The target was a DUF2218 domain-containing protein from Actinomycetes.

Target sequence: MSDERSSTASVSTTSPERYAKQLAAHLGRRAQVRQIDGDTEITFDEGACLLQPGDNVLHLRASSRDEDGLAIVKDVVGRHLERFGQRHELRVDWHDE

Starting minibinder sequence: NLSLEEQAAEILYLLYKAGFEGDMGDIYVSVIRNPKEATDEEVEFVLFAAEGVSEELHELAKNYIEEVRRLQ

A model of the two together, with the target as the first chain:
């Protein structure tokens, strides 16, 4: 049904739930936010990103119907997360699937 | 000794230098300019962002917001 492209990143942090909350609050001003059993899905016009807190890690899964949309979602989510975690030098390394 | 207005300007400048500008910074500007009209949750988001930049900015923002909200 869906011909989606996706990319993932795993971000090491001792505060995965707190970063997910910060991303949702900030990006939710211009995107739709849905909570799914402790996970957070942020939906943009260009695609979506699932935020999955784990043990000392925040898992990210970006998806879109096309490569340009995927690049936008990755850039927006990645820039915001790295900005919020700059003191702790968070890096978002995307792995396309 | 900085006035409250000067403290607000310094906080906003430091957030801007750290990359909180335009759409990235709008909510933080709103809170810093009007701390009394911000919800506790909005203040929490500002302070978390400030903490992510530096301990100095976090303390400056925290003390400023507390002082402005106390002066009523």
């Amino acid at each position: 049904m869906s011909d989606e492209r996706s990319s993932t990143a795993s971000v090491s942090t001792t505060s995965p739930e707190r970063y997910a909350k910060q991303l949702a609050a900030h990006l939710g001003r211009r995107a739709q936010v849905r909570q799914i059993d402790g996970d957070t899905e942020i939906t943009f016009d260009e695609g979506a990103c699932l935020l999955q807190p784990g043990d000392n890690v925040l898992h990210l899964r970006a998806s879109s119907r096309d490569e340009d949309g995927l690049a936008i979602v990755k850039d927006v989510v990645g820039r915001h997360l790295e900005r919020f975690g700059q003191r702790h030098e968070l890096r978002v390394d995307w792995h396309d699937e | 000794n900085l006035s409250l207005e000067e403290q607000a300007a310094e906080i906003l400048y430091l957030l801007y230098k750290a990359g909180f500008e335009g759409d990235m910074g709008d909510i933080y500007v709103s809170v810093i300019r009007n701390p009394k009209e911000a919800t506790d949750e909005e203040v929490e988001f500002v302070l978390f962002a400030a903490e992510g930049v530096s301990e100095e900015l976090h303390e400056l923002a925290k003390n400023y917001i507390e002082e402005v909200r106390r002066l009523q």

All structures and binding changes described here were predicted by computation, and none was measured in the laboratory.

The first trial, V53→I in helix 3 of the binder, reduced predicted binding. Valine had only grazed target Q86 and R87, and the larger isoleucine added no more than a light touch on target F84. Elsewhere, binder G19 lost its backbone hydrogen bond to target R83, and binder E44 lost its packing and salt bridge with target R18, which may have contributed. The starting design remained the reference, the best design so far.

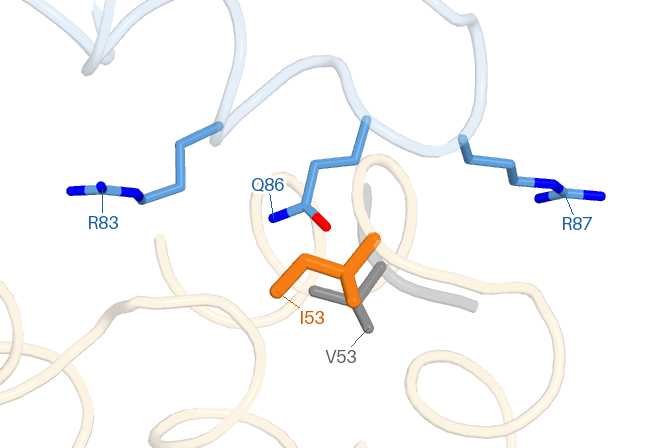
V53→I is shown beside target R83, Q86 and R87, with the old side chain in gray, the new one in orange and target residues in blue. The close-ups each come from a single predicted structure, whose polar contacts are dashed; some don't hold up in repeat predictions, and the text doesn't count them.

The second trial combined D23→E and I27→L in helix 2 with E51→D in helix 3, and was predicted to bind better. The longer glutamate at 23 kept the salt bridge to target R30, packed against that arginine and hydrogen-bonded to target H80, while its backbone bond moved from target R29 to H26. Leucine at 27 lay more loosely against target R29 than isoleucine had. Aspartate at 51 kept the backbone bond to target R87 and added a salt bridge to it. Binder Y28 also gained packing on target F84, although binder E44 let go of target R18. Better placement of two carboxylates on a basic surface was a plausible explanation, but no single replacement could be credited. All three entered the reference.

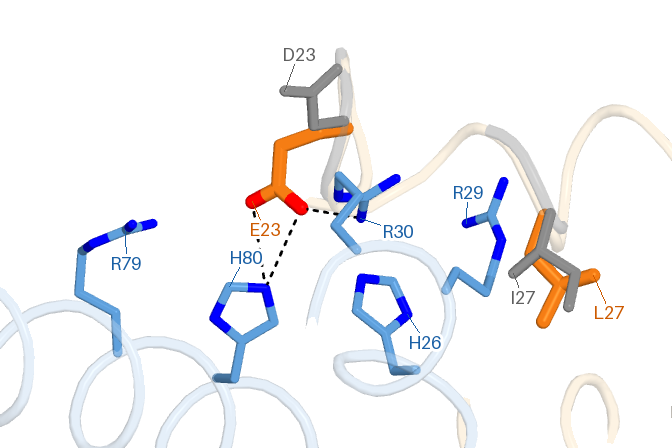
D23→E and I27→L are shown with target H26, R29, R30, R79 and H80.

F20→E, in the loop after helix 1, greatly reduced predicted binding. The phenylalanine had rested against target R83 and F84, where an aromatic ring could meet both a flat guanidinium group and another ring. With glutamate, the binder could no longer be placed reliably on the target. A negative charge apparently could not substitute for that packing, even beside an arginine, and F20 was retained.

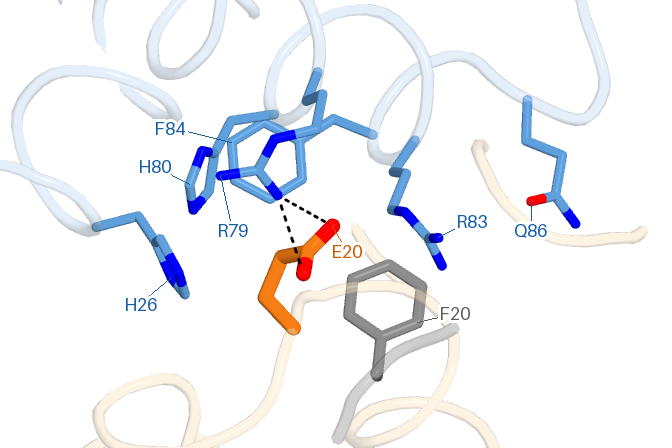
F20→E is shown with target H26, R79, H80, R83, F84 and Q86.

A trial of A18→V in helix 1, E23→A in helix 2 and F48→H in helix 3 was predicted to bind far worse. Position 18 lost its backbone hydrogen bond to target Q86. Alanine at 23 gave up the contacts with target H26, R30 and H80, making only a bond between its backbone and that of target A25. Histidine at 48 still packed against target R18 and Y19, but hydrogen-bonded to target Q22 instead of packing on it. The whole binder shifted, and its F20 came away from target R83 and F84. The damage could not be apportioned, and none of the three was kept.

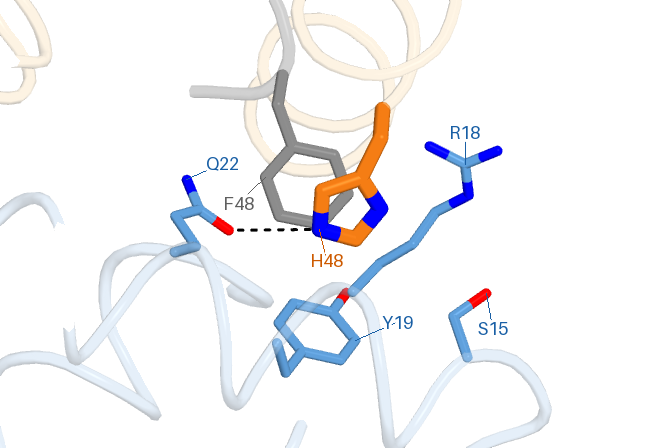
F48→H is shown with target S15, R18, Y19 and Q22.

E23→D, together with A49→F and V53→W in helix 3, was predicted to weaken binding sharply. No dependable bound arrangement emerged, so only the old contacts offered clues. Binder A49 had lightly touched target Q22 and F84, and binder V53 had brushed target Q86 and R87. Two large rings may have been too bulky for these places, while the shorter acid may have compromised the bonds at 23. The reference stood.

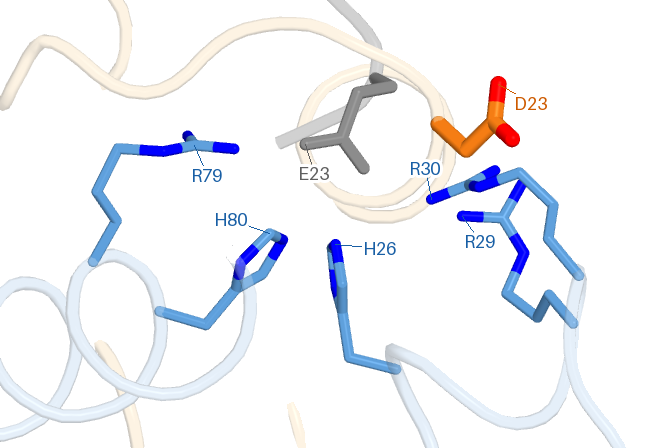
E23→D is shown with target H26, R29, R30, R79 and H80, with the variant laid onto the earlier design's pose.

With A61→V in helix 4, predicted binding improved. Neither residue made a lasting contact with the target, so the contacts did not explain the gain. The larger nonpolar side chain may have altered packing within the binder. V61 was carried forward.

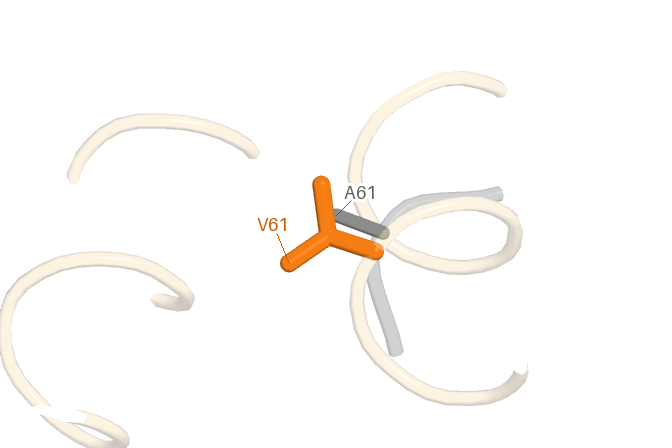
A61→V is shown, with no target residue close enough to be drawn.

The next trial joined A18→S and E23→Q with S54→Q in the loop after helix 3, and predicted binding fell steeply. In the reference, the backbone of binder A18 bonded to target R83 and Q86, binder E23 hydrogen-bonded to target H26 and H80, and binder S54 just reached target R87. The variant had no well-defined position on the target. Glutamine has roughly the reach of glutamate but no charge, a possible liability in this basic region, although the other replacements could equally have been responsible. All were discarded.

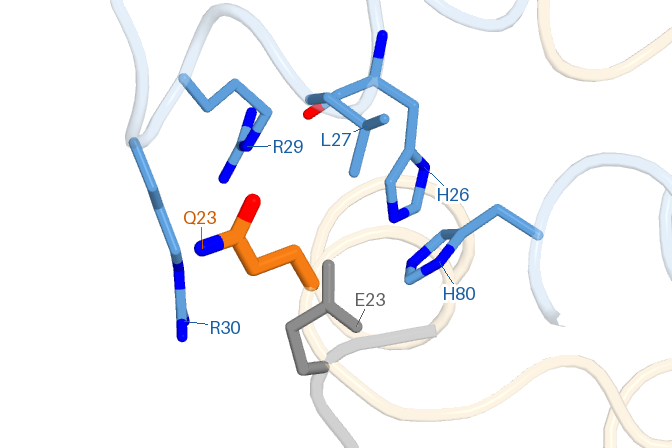
E23→Q is shown with target H26, L27, R29, R30 and H80, with the variant superimposed on the earlier design's pose.

A49→H, alone in helix 3, was predicted to bind much worse. Alanine had made only glancing contact with target Q22, and with histidine the complex could not be modelled with confidence. Sparse contact evidently did not make the position free to vary, perhaps because only a small side chain let this helix sit properly against the target. Alanine stayed.

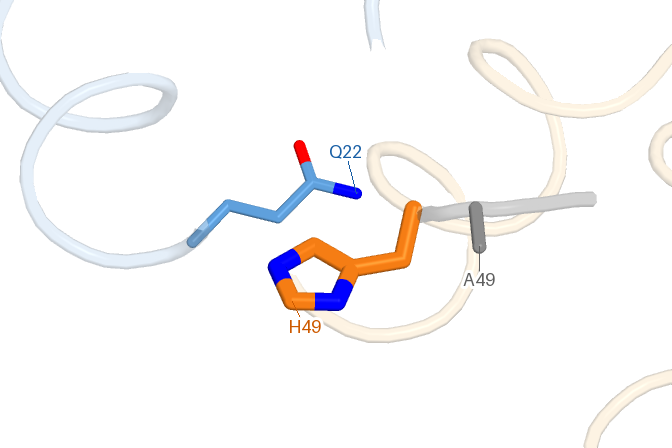
A49→H is shown beside target Q22.

L4→Y, near the start of helix 1, reduced predicted binding. Neither side chain engaged the target steadily, and the only interface change was an added backbone hydrogen bond from binder G19 to target R83. The contacts therefore gave no reason for the decline, and the reference kept L4.

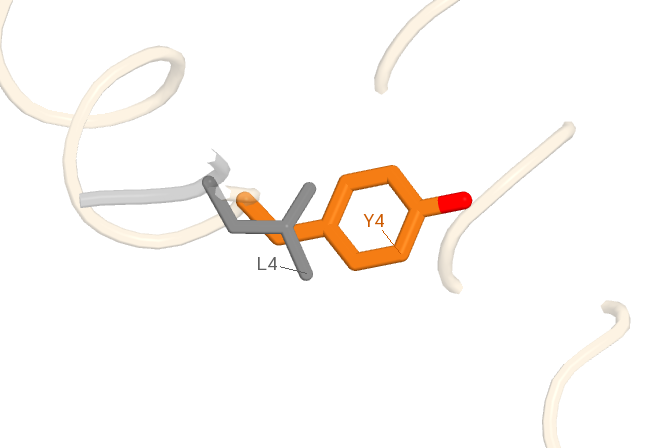
L4→Y is shown, with no target residue near enough to appear.

V53→I, tried again on the current reference, was predicted to strengthen binding. Isoleucine, like valine, only skimmed target Q86 and R87, so no new contact accounted for the result. The same replacement had been unfavorable in the starting design, which lacked the changes at 23, 27, 51 and 61. Its effect thus seemed to depend on the rest of the binder, possibly through the way the helices packed. I53 joined the reference.

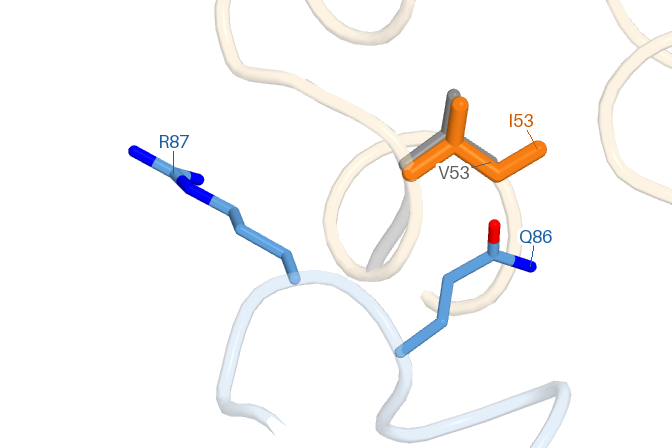
V53→I is shown with target Q86 and R87.

A49→Q brought a large reduction in predicted binding. Where alanine had scarcely met target Q22 and F84, glutamine packed against F84 and hydrogen-bonded to its backbone. Binder G19 gained a backbone bond to target R83, and binder L27 packed against target A25. Binder E23, however, lost its hydrogen bonds to target H26 and H80, and its backbone turned to target R29. The longer side chain seemed to win local contacts at the expense of more valuable ones on helix 2, consistent with a need for a small residue at 49. It was not adopted.

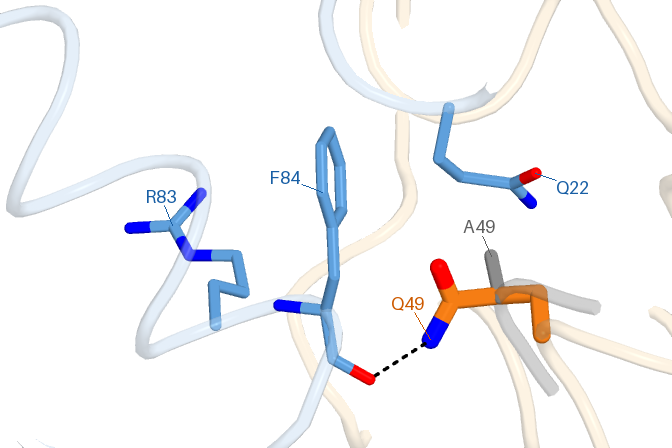
A49→Q is shown with target Q22, R83 and F84.

The combination of L27→D in helix 2 with D51→M and I53→Q in helix 3 was predicted to bind far worse. Aspartate at 27 turned light contacts into a hydrogen bond with target H26 and packing and a salt bridge with target R29. Glutamine at 53 bonded to target Q86 and the backbone of target R83. Against these gains, methionine at 51 kept the backbone bond to target R87 but could not form the salt bridge. Binder E23 also lost its side-chain bonds to target H26 and H80, and binder Y28 lost its bond to target H26. The new polar contacts apparently did not repay the loss of the established ones, and the reference was retained.

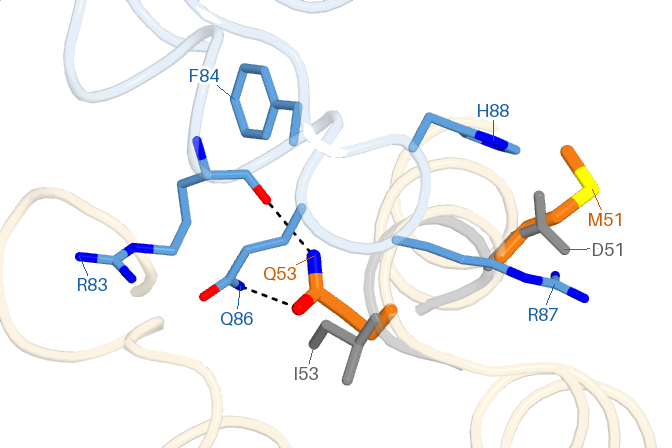
I53→Q and D51→M are shown with target R83, F84, Q86, R87 and H88.

E23→K in helix 2, with E41→D and E44→K in helix 3, was predicted to weaken binding severely. Binder E23 had formed salt bridges with target R29 and R30, and binder E44 with target K21, which binder E41 hardly touched. The variant found no convincing placement. Two charge reversals opposite positive side chains probably turned attraction into repulsion, though their separate effects were not resolved. None of the replacements was carried forward.

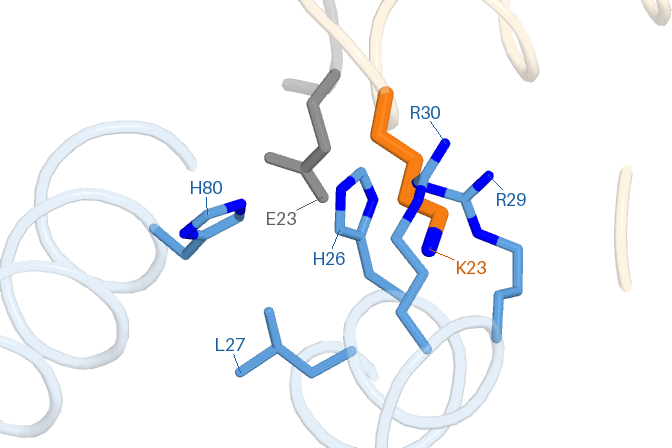
E23→K is shown with target H26, L27, R29, R30 and H80, with the variant overlaid on the earlier design's pose.

For L27→F in helix 2 with F45→E and G52→N in helix 3, predicted binding was greatly reduced. Phenylalanine at 27 packed against target R29. Asparagine at 52 kept the backbone bond to target R87 and added packing and a hydrogen bond with target Y19. Position 45, however, traded broad packing across target K21, Q22 and A25 for a salt bridge to target R29. Binder D26 lost its salt bridges to target R29 and R30, and binder E23 its backbone bond to target H26. Removal of the ring at 45 was a likely contributor, but was not tested alone. The reference did not change.

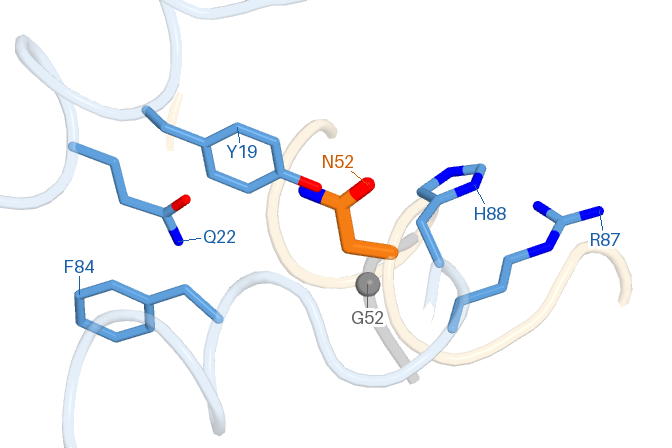
G52→N is shown with target Y19, Q22, F84, R87 and H88.

E23→D by itself was predicted to bind worse. Aspartate preserved the backbone bond to target H26, but lost the side-chain bonds to target H26 and H80, the salt bridges to target R29 and R30, and the packing on R30. Because the charge was the same, the trial pointed to reach: one additional methylene group seemed to let the carboxylate engage this cluster more fully. Glutamate was kept.

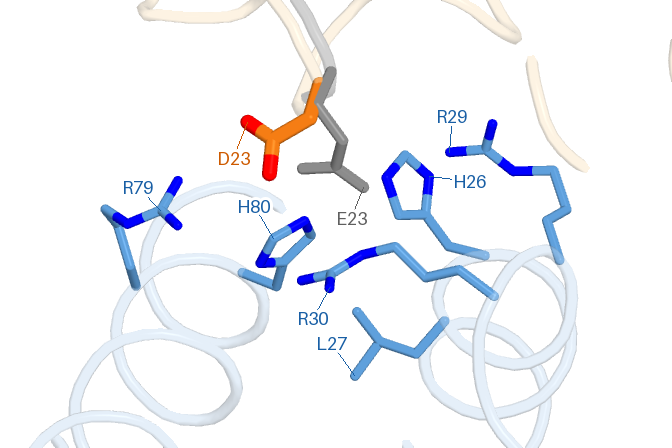
E23→D is shown with target H26, L27, R29, R30, R79 and H80.

G52→S, near the end of helix 3, reduced predicted binding by a wide margin. The glycine backbone had hydrogen-bonded directly to the backbone of target R87, and the serine variant yielded no trustworthy model of the complex. Glycine may have suited this close approach best, although asparagine had preserved the bond in an earlier combination, so simple crowding was not an established cause. G52 remained.

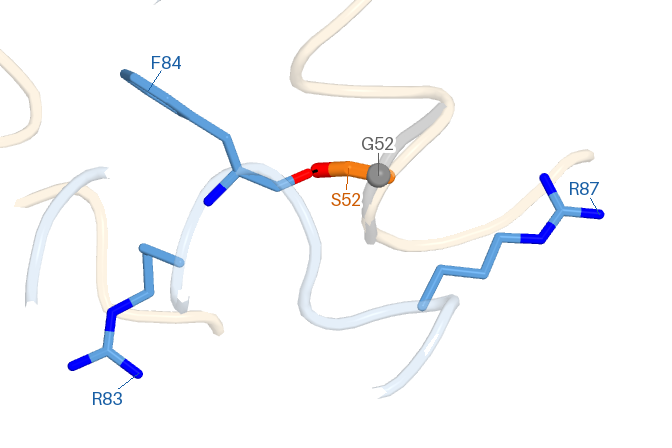
G52→S is shown with target R83, F84 and R87.

The best design overall carried D23→E, I27→L, E51→D, V53→I and A61→V. Its interface was modelled with confidence, and it was predicted to bind far better than the starting design.

Final sequence: NLSLEEQAAEILYLLYKAGFEGEMGDLYVSVIRNPKEATDEEVEFVLFAADGISEELHELVKNYIEEVRRLQ

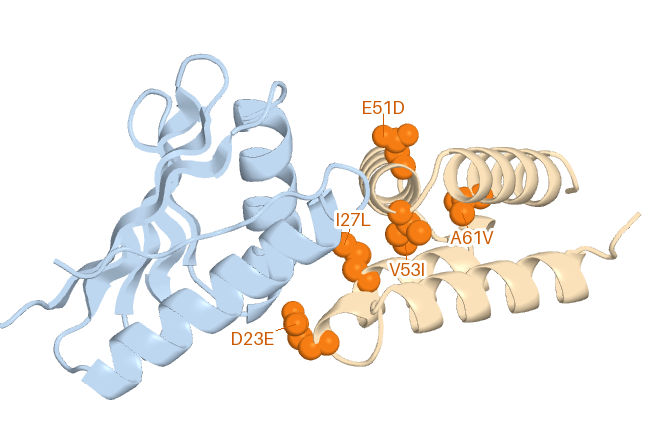
The final complex is shown with the target in pale blue, the binder in pale orange and the side chains that differ from the start as orange spheres.

Against this target, the predictions favored a group of aromatic and nonpolar side chains supported by acidic ones. Binder F20 and M24 covered target R83 and F84, with M24 also reaching target H80. Binder Y28 packed against target H26 and F84 and hydrogen-bonded to target Q22 and H26. Binder F45 lay across target K21, Q22 and A25, and binder F48 across target R18, Y19 and Q22. Of these, only F20 was tested alone.

The target's basic residues were best met by carboxylates: binder E23 and D26 for target R29 and R30, binder E44 for target K21, and binder D51 and E55 for target R87. At 23, the predictions preferred glutamate, which was long enough to bond with target H26 and H80 as well. They also favored alanine at 49 and glycine at 52, and the backbones of binder A18 and G52 held target Q86 and R87, respectively. Binder V61 and I53 helped without adding contacts, the latter only in the later background. The changes to avoid, by these predictions, were exchanging interface rings for charged groups, removing or reversing the acidic charges, enlarging positions 49 and 52, and adding polar contacts at the cost of those around target H26 and H80.